# A Minibinder and Its Interface with a RES Domain Protein

The target, a RES domain-containing protein from Bacillales: MRQIVYRGVEYGEGLRVVKAQKYERAERRHFTNGASAKAVFGAGVYLVSNPEIAAQYAICHAETNGEKAVVLSQQLHLQGLVCLDERYGENELRIDALRAAFSEEELEQRQNGMGYEEWLQWTGDKVRAYLIACGYRGIRYRISPELTYYICYEPDVQIEEIAILSVLDVSPFKIE

The starting minibinder, 73 residues long: GYEELEKRVKKLEEKVKKPHLSVPEVMLIIYGLFQVLKDLKEEAKEPTEESERVFKYIWKVFKKVMYEFGVEL

Binder helix 2 lay against target Y141, I143 and Y149 and continued toward I53 and E52. Binder helix 3 met target Q56, C60, E63 and F173, while the binder's C-terminal tail paired with the backbone of target K38 and ended against Y46, V48 and Y57. All structures and binding changes described here were predicted by a computational model, not observed in experiments.

## Helix 3 and the surrounding positions

The variant Y31->T/Y67->M was a poorer predicted binder than the start. Binder Y31 had rested on target I53, and binder Y67 had met target F31 and N33 while hydrogen-bonding to T32 and E63. Threonine has less reach than tyrosine, and methionine lacks its hydroxyl. Either loss may have mattered, but the model could not place this variant reliably.

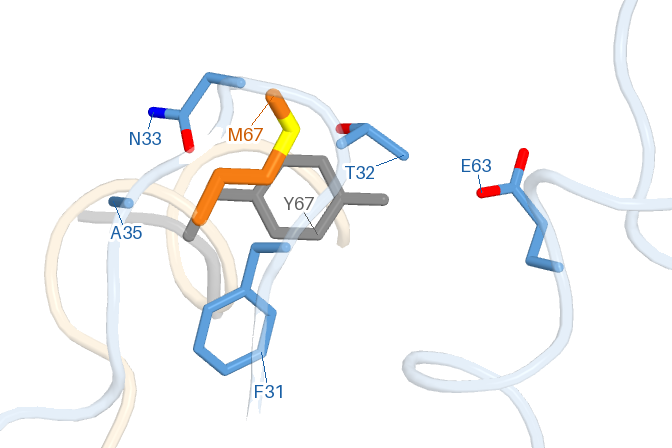
Y67->M near target F31, T32, N33 and E63, with the old side chain gray, the new one orange and target residues blue. Only one of the repeated predictions is pictured each time, with dashes for its possible hydrogen bonds; the text follows the consensus of the predictions, so the two can differ.

With K10->A/K18->E, predicted affinity stayed near that of the start, which remained the running best. Neither binder lysine, one in helix 1 and one in the following loop, had kept a steady contact, and the new glutamate only grazed target Q111.

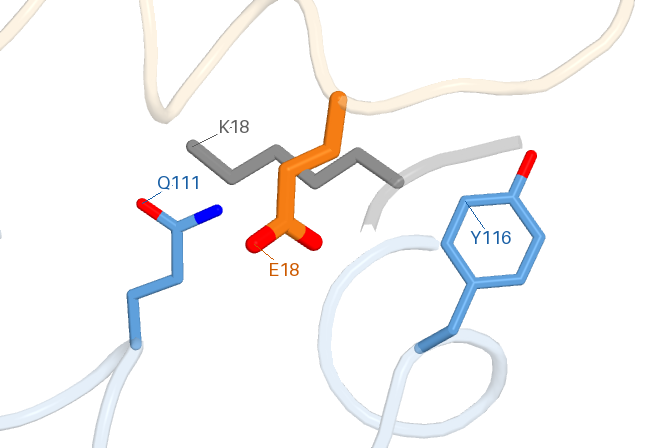
K18->E beside target Q111 and Y116.

Predicted affinity decreased with M27->I/V71->Q. In binder helix 2, M27 had reached target I143, L147 and Y149. In the tail, V71 had touched target Y149 and hydrogen-bonded through its backbone to Y57. A shorter, branched side chain at 27 or a polar one at 71 may have suited this hydrophobic surface less well, though no dependable pose emerged to show how.

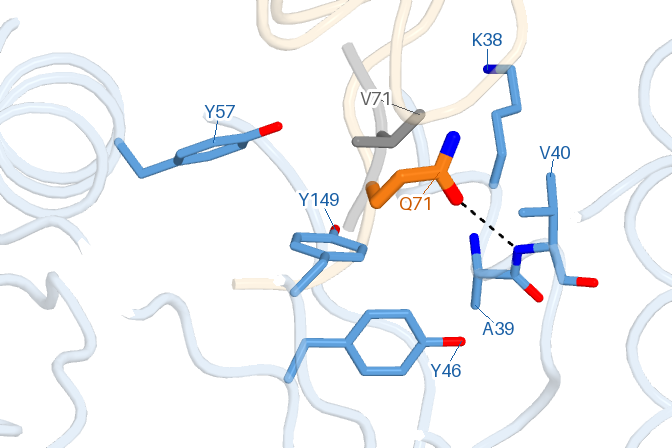
V71->Q among target K38, V40, Y57 and Y149.

For F62->I/F69->K, both in helix 3, predicted affinity increased greatly, and the variant became the running best. Binder F62 had lain against target Q56 and C60, whereas isoleucine merely brushed C60. Position 69 skimmed target K38 before and after. Elsewhere, binder V23 gained packing with target V40 and E90, while the salt bridge from binder K38 to target E52 was among the contacts lost. These changes did not readily explain so large a gain.

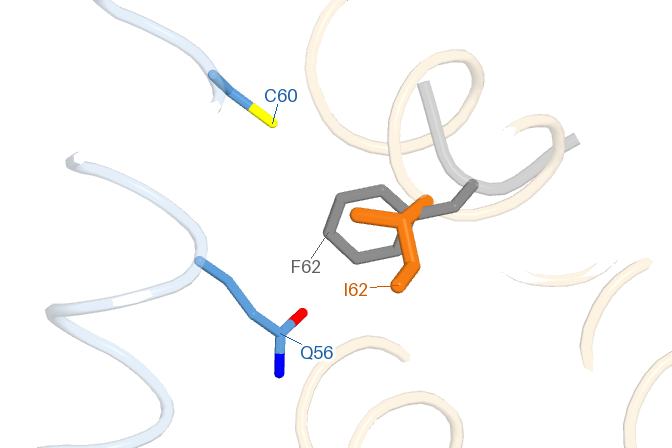
F62->I facing target Q56 and C60.

## The target helix bearing Q56 and Y57

Adding I30->N/M66->I gave a better predicted binder, and both substitutions were carried forward. Binder I30 had by then made only glancing contact, whereas N30 formed a backbone hydrogen bond to target Q56. Binder I66 kept methionine's contacts with target F31, Y57 and C60 and added Q56. A closer fit around Q56 was a plausible cause, although neither substitution was tested alone.

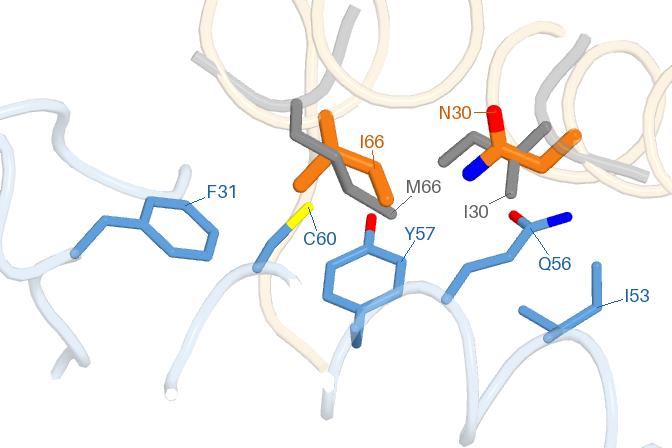
I30->N/M66->I around target F31, Q56, Y57 and C60.

W59->Y/K60->R left predicted affinity about the same and was not kept. Tyrosine at binder position 59 preserved contact with target I59 and F173 but gave up Q56, suggesting that a smaller aromatic ring could serve there. Binder K60 had scarcely reached target I175, and arginine found no lasting partner.

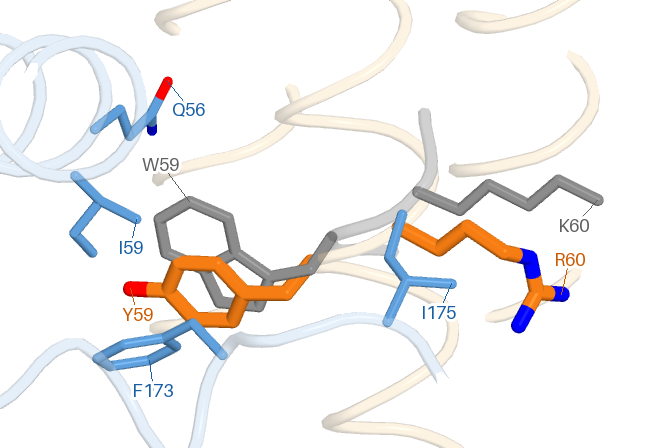
W59->Y/K60->R near target Q56, I59, F173 and I175.

By the model, W59->Y/K69->H was much less likely to bind than the running best. Binder Y59 now retained only target F173, and binder N30 lost its hydrogen bond to target Q56. Since the tyrosine had just been tolerated, suspicion fell on position 69 or on the combination. Histidine is mostly uncharged, unlike lysine, but both only grazed target K38, leaving the mechanism unclear.

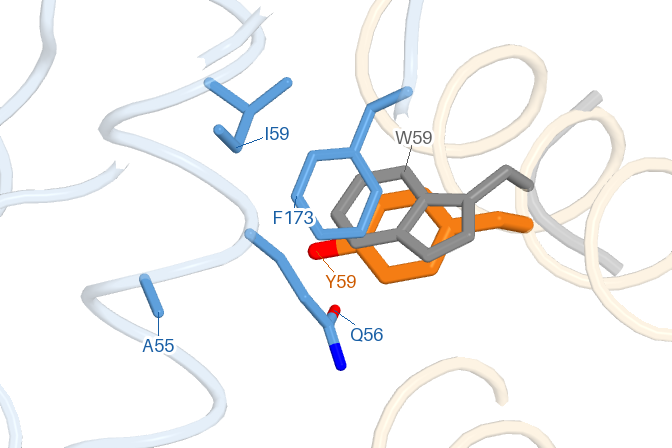
W59->Y beside target A55, Q56, I59 and F173.

N30->M/F55->E made no appreciable difference to predicted affinity, and the running best stood. Binder M30 exchanged the backbone hydrogen bond to target Q56 for packing against I53 and Q56. Binder E55 lost the contact that phenylalanine had made with target F173. Either that aromatic contact contributed little, or the methionine made up for it.

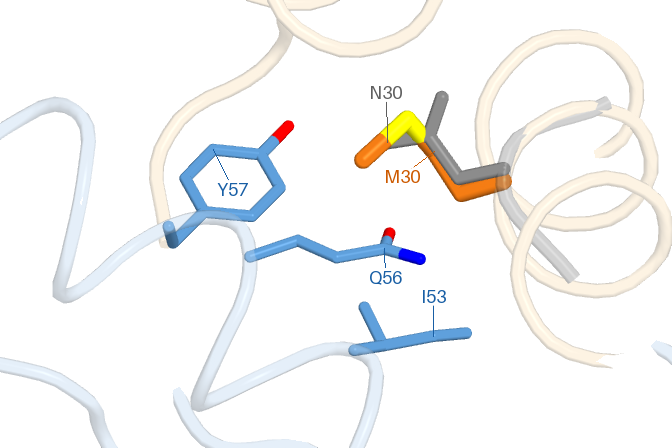
N30->M facing target I53, Q56 and Y57.

## The tail and helix 2

The tail variant E72->Y/L73->F was a poorer predicted binder. Binder Y72 kept the backbone pairing with target K38 but lost the hydrogen bonds to R29 and Y149. Binder L73 had nestled among target Y46, L47, V48 and Y57, whereas phenylalanine met only R29 and Y46. The two rings together may have been too bulky for the tail's original seating.

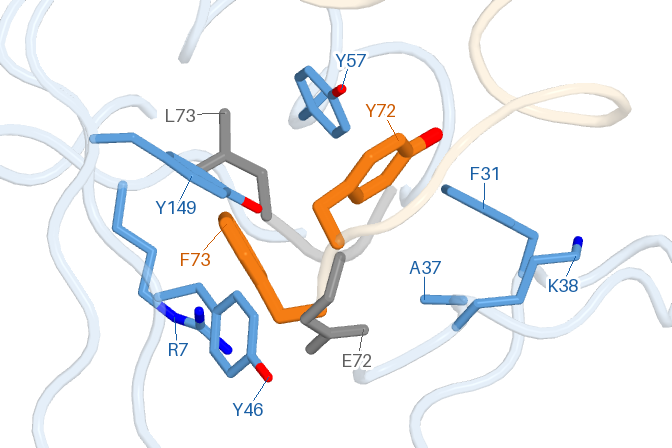
E72->Y/L73->F among target F31, K38, Y46, Y57 and Y149.

With V23->L/E68->S, predicted affinity decreased sharply. Binder V23 had fitted against target E90, Y141 and Y149, with a backbone hydrogen bond to E90, and leucine retained only Y141. Position 68 lost its backbone hydrogen bond to target K38, and the binder shifted as a whole. The longer leucine may have displaced helix 2, although the serine could also have contributed.

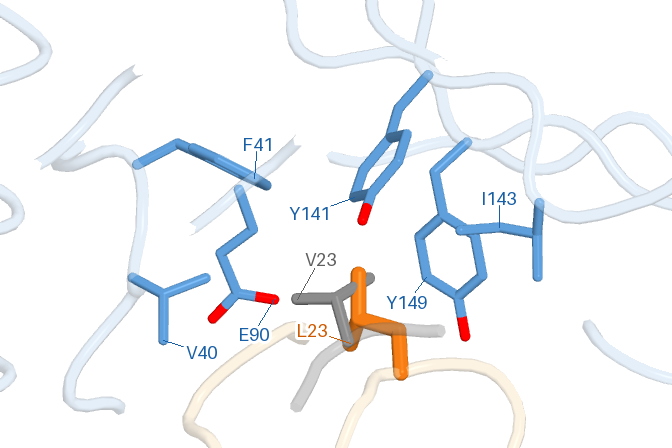
V23->L near target E90, Y141, I143 and Y149.

N30->W/Y31->S gave a far poorer predicted binder. Binder W30 spread over target E52, I53 and Q56 and hydrogen-bonded to Q56, but serine lost the contact that binder Y31 had made with target E146. Binder M27 also parted from target Y57. Crowding by the indole or removal of the tyrosine ring could have outweighed the added contacts.

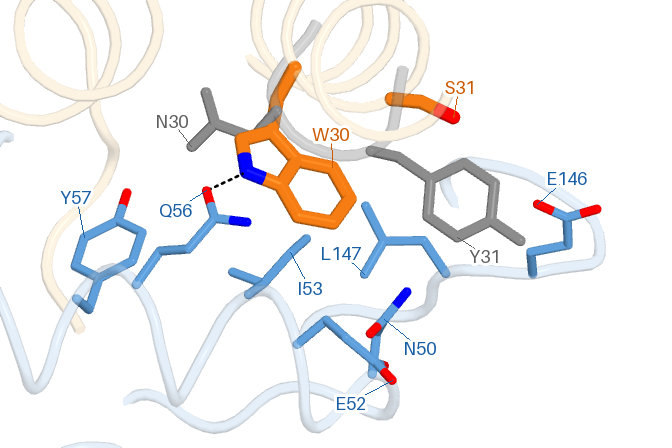
N30->W/Y31->S beside target E52, I53, Q56 and E146.

The model rated M27->V/F55->I less likely to bind. Binder M27 had spanned target Y57, I143 and Y149, while valine reached only I143. Binder I55 lost contact with target F173, but the same loss had been tolerated in N30->M/F55->E. Shortening residue 27 was therefore the likelier cause, consistent with the earlier variant carrying isoleucine there.

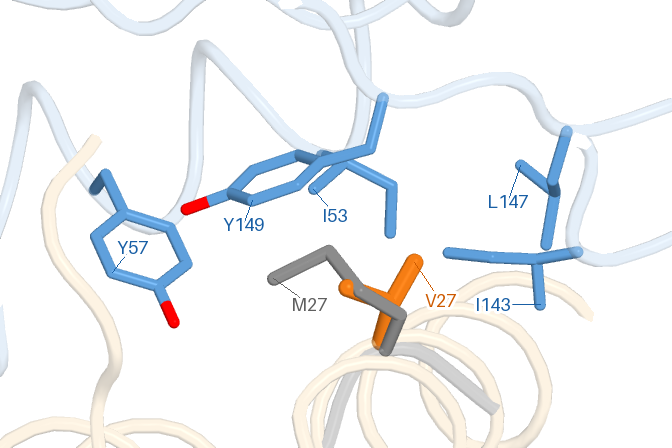
M27->V among target Y57, I143, L147 and Y149.

## The target loop around K38

Predicted affinity was essentially unchanged by K56->E/G70->K, which was not retained. Binder K70 preserved the backbone pairing with target K38, lay against A35 and K38, and formed a salt bridge with E117. Binder position 56 stayed at the fringe, near target I175. The new bridge may have added little because exposed charges are already well solvated by water.

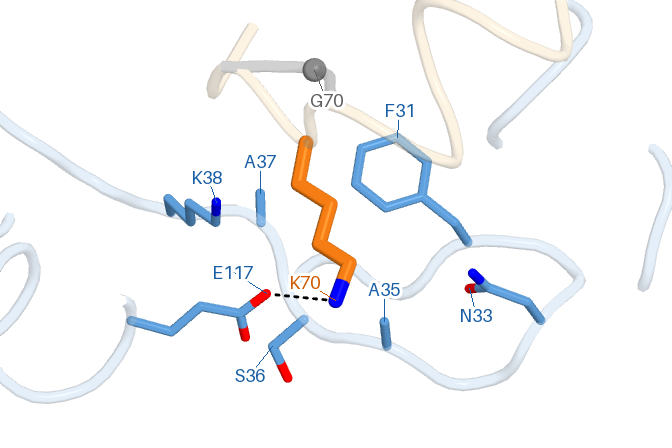
G70->K near target A35, K38 and E117.

F55->Q/E68->K brought a large decrease in predicted affinity. Binder Q55 lost contact with target F173, and binder K68 lost the backbone hydrogen bond to target K38. Both variants that replaced E68 thus lost this bond and fell steeply. A negative charge near the target lysine may have helped position the binder backbone, although neither variant isolated that effect.

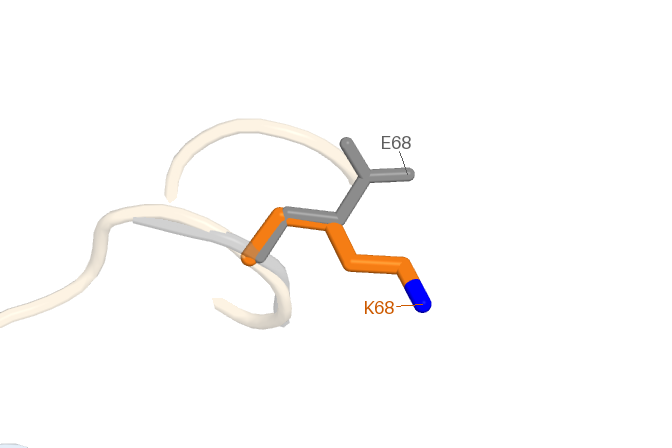
E68->K, with no target residue close enough to be drawn.

## The target face from E52 to E63

With N30->L/F34->D, predicted affinity increased, making this variant the running best. Binder L30 kept the backbone hydrogen bond to target Q56 and added hydrophobic contact with I53 and Y57. Binder D34, like the phenylalanine before it, lay against target E52, now bringing like charges together. However, binder K38 regained its salt bridge to E52, which, along with the leucine's fit, may have offset the repulsion.

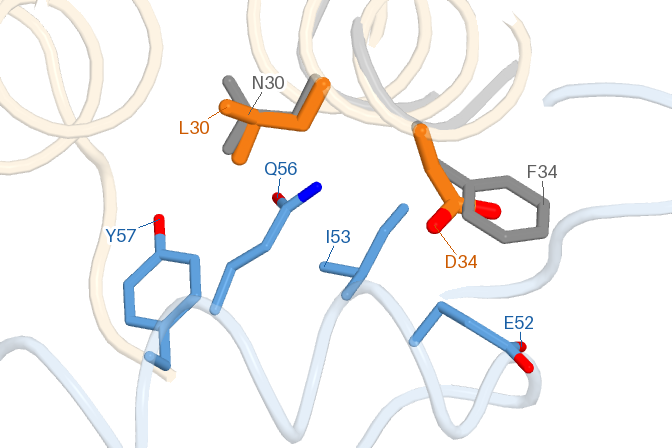
N30->L/F34->D facing target E52, I53, Q56 and Y57.

L30->Y/G70->Y was a much poorer predicted binder. Binder Y30 kept leucine's contacts and added a hydrogen bond to target Y57, while binder Y70 leaned on that same residue and paired with the backbone of target K38. Farther away, binder W59 and K63 lost contacts with target F173. Accommodating two rings near Y57 may have pulled helix 3 out of position.

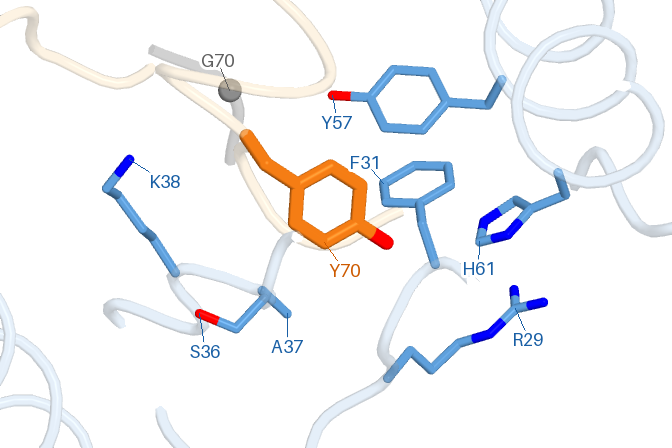
G70->Y among target F31, K38, Y57 and H61.

Predicted affinity decreased for K63->Y/I66->W. Tyrosine at binder position 63 kept the hydrogen bond to the backbone of target F173 but forfeited the salt bridge to E63. Binder W66 added contact with target I53 and a hydrogen bond to Q56, while binder L30 lost its hold on I53 and Y57. The tryptophan may have competed with the leucine for the same surface.

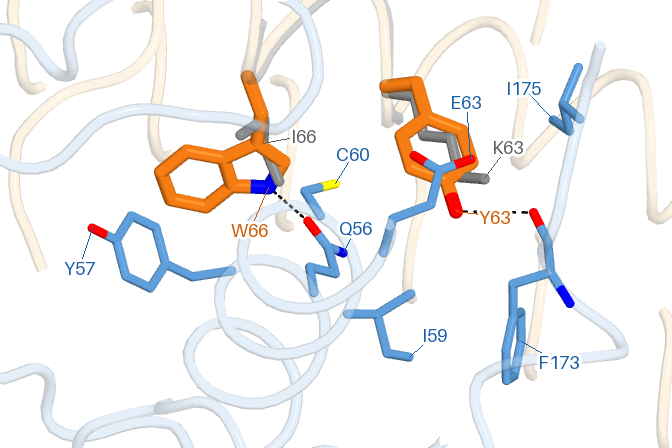
K63->Y/I66->W near target Q56, Y57, C60, E63 and F173.

D34->G/E72->Q was about as likely to bind as the running best, by the model, and was not adopted. Binder Q72 reproduced glutamate's contacts, including the hydrogen bond to the backbone of target R29, so shape and hydrogen bonding seemed to matter more than charge. Binder G34 removed the like-charge pairing with target E52, but binder K38 lost its salt bridge there, possibly cancelling any benefit.

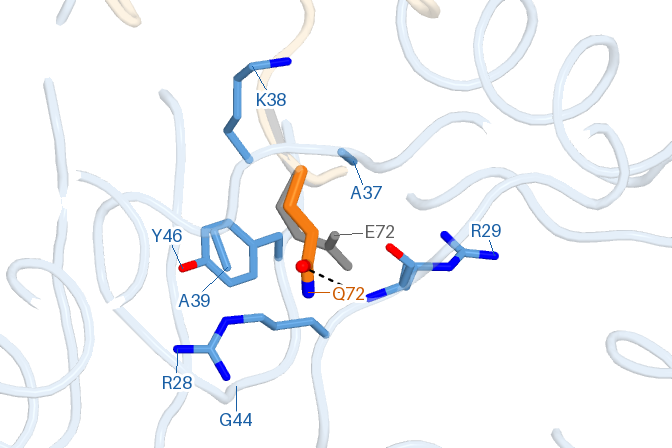
E72->Q beside target R29, A37, K38, A39 and Y46.

## The interface as a whole

The best design overall carried I30->L/F34->D/F62->I/M66->I/F69->K. It was a far better predicted binder than the start, and its interface was modelled with confidence.

Its sequence: GYEELEKRVKKLEEKVKKPHLSVPEVMLILYGLDQVLKDLKEEAKEPTEESERVFKYIWKVIKKVIYEKGVEL

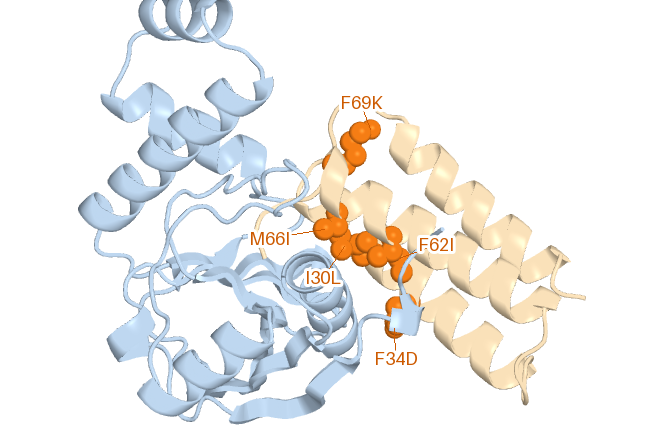
The final complex, with the target pale blue, the binder pale orange and side chains that differ from the start as orange spheres.

The predictions favored moderately sized hydrophobic side chains at the center of the interface, though paired substitutions left each position's role an inference. Binder V23 and the long, flexible M27 covered the target surface around Y141, I143 and Y149. Binder L30, I62 and I66 fitted along the target helix from I53 to C60, and L73 seated the tail. Aromatic residues stayed at binder positions 31, 59 and 67.

Around this core, the model favored binder K63 opposite target E63, E68 and K69 near target K38, and glutamate or glutamine at binder position 72. Binder positions 10, 18, 34, 56 and 60 appeared permissive. The predictions argued against large rings at binder positions 30, 66, 70, 72 and 73, a longer side chain at 23, a shorter one at 27 or 31, and replacement of E68. Added contacts at one position often came with losses elsewhere, and the model tended to prefer side chains that left their neighbors' contacts intact.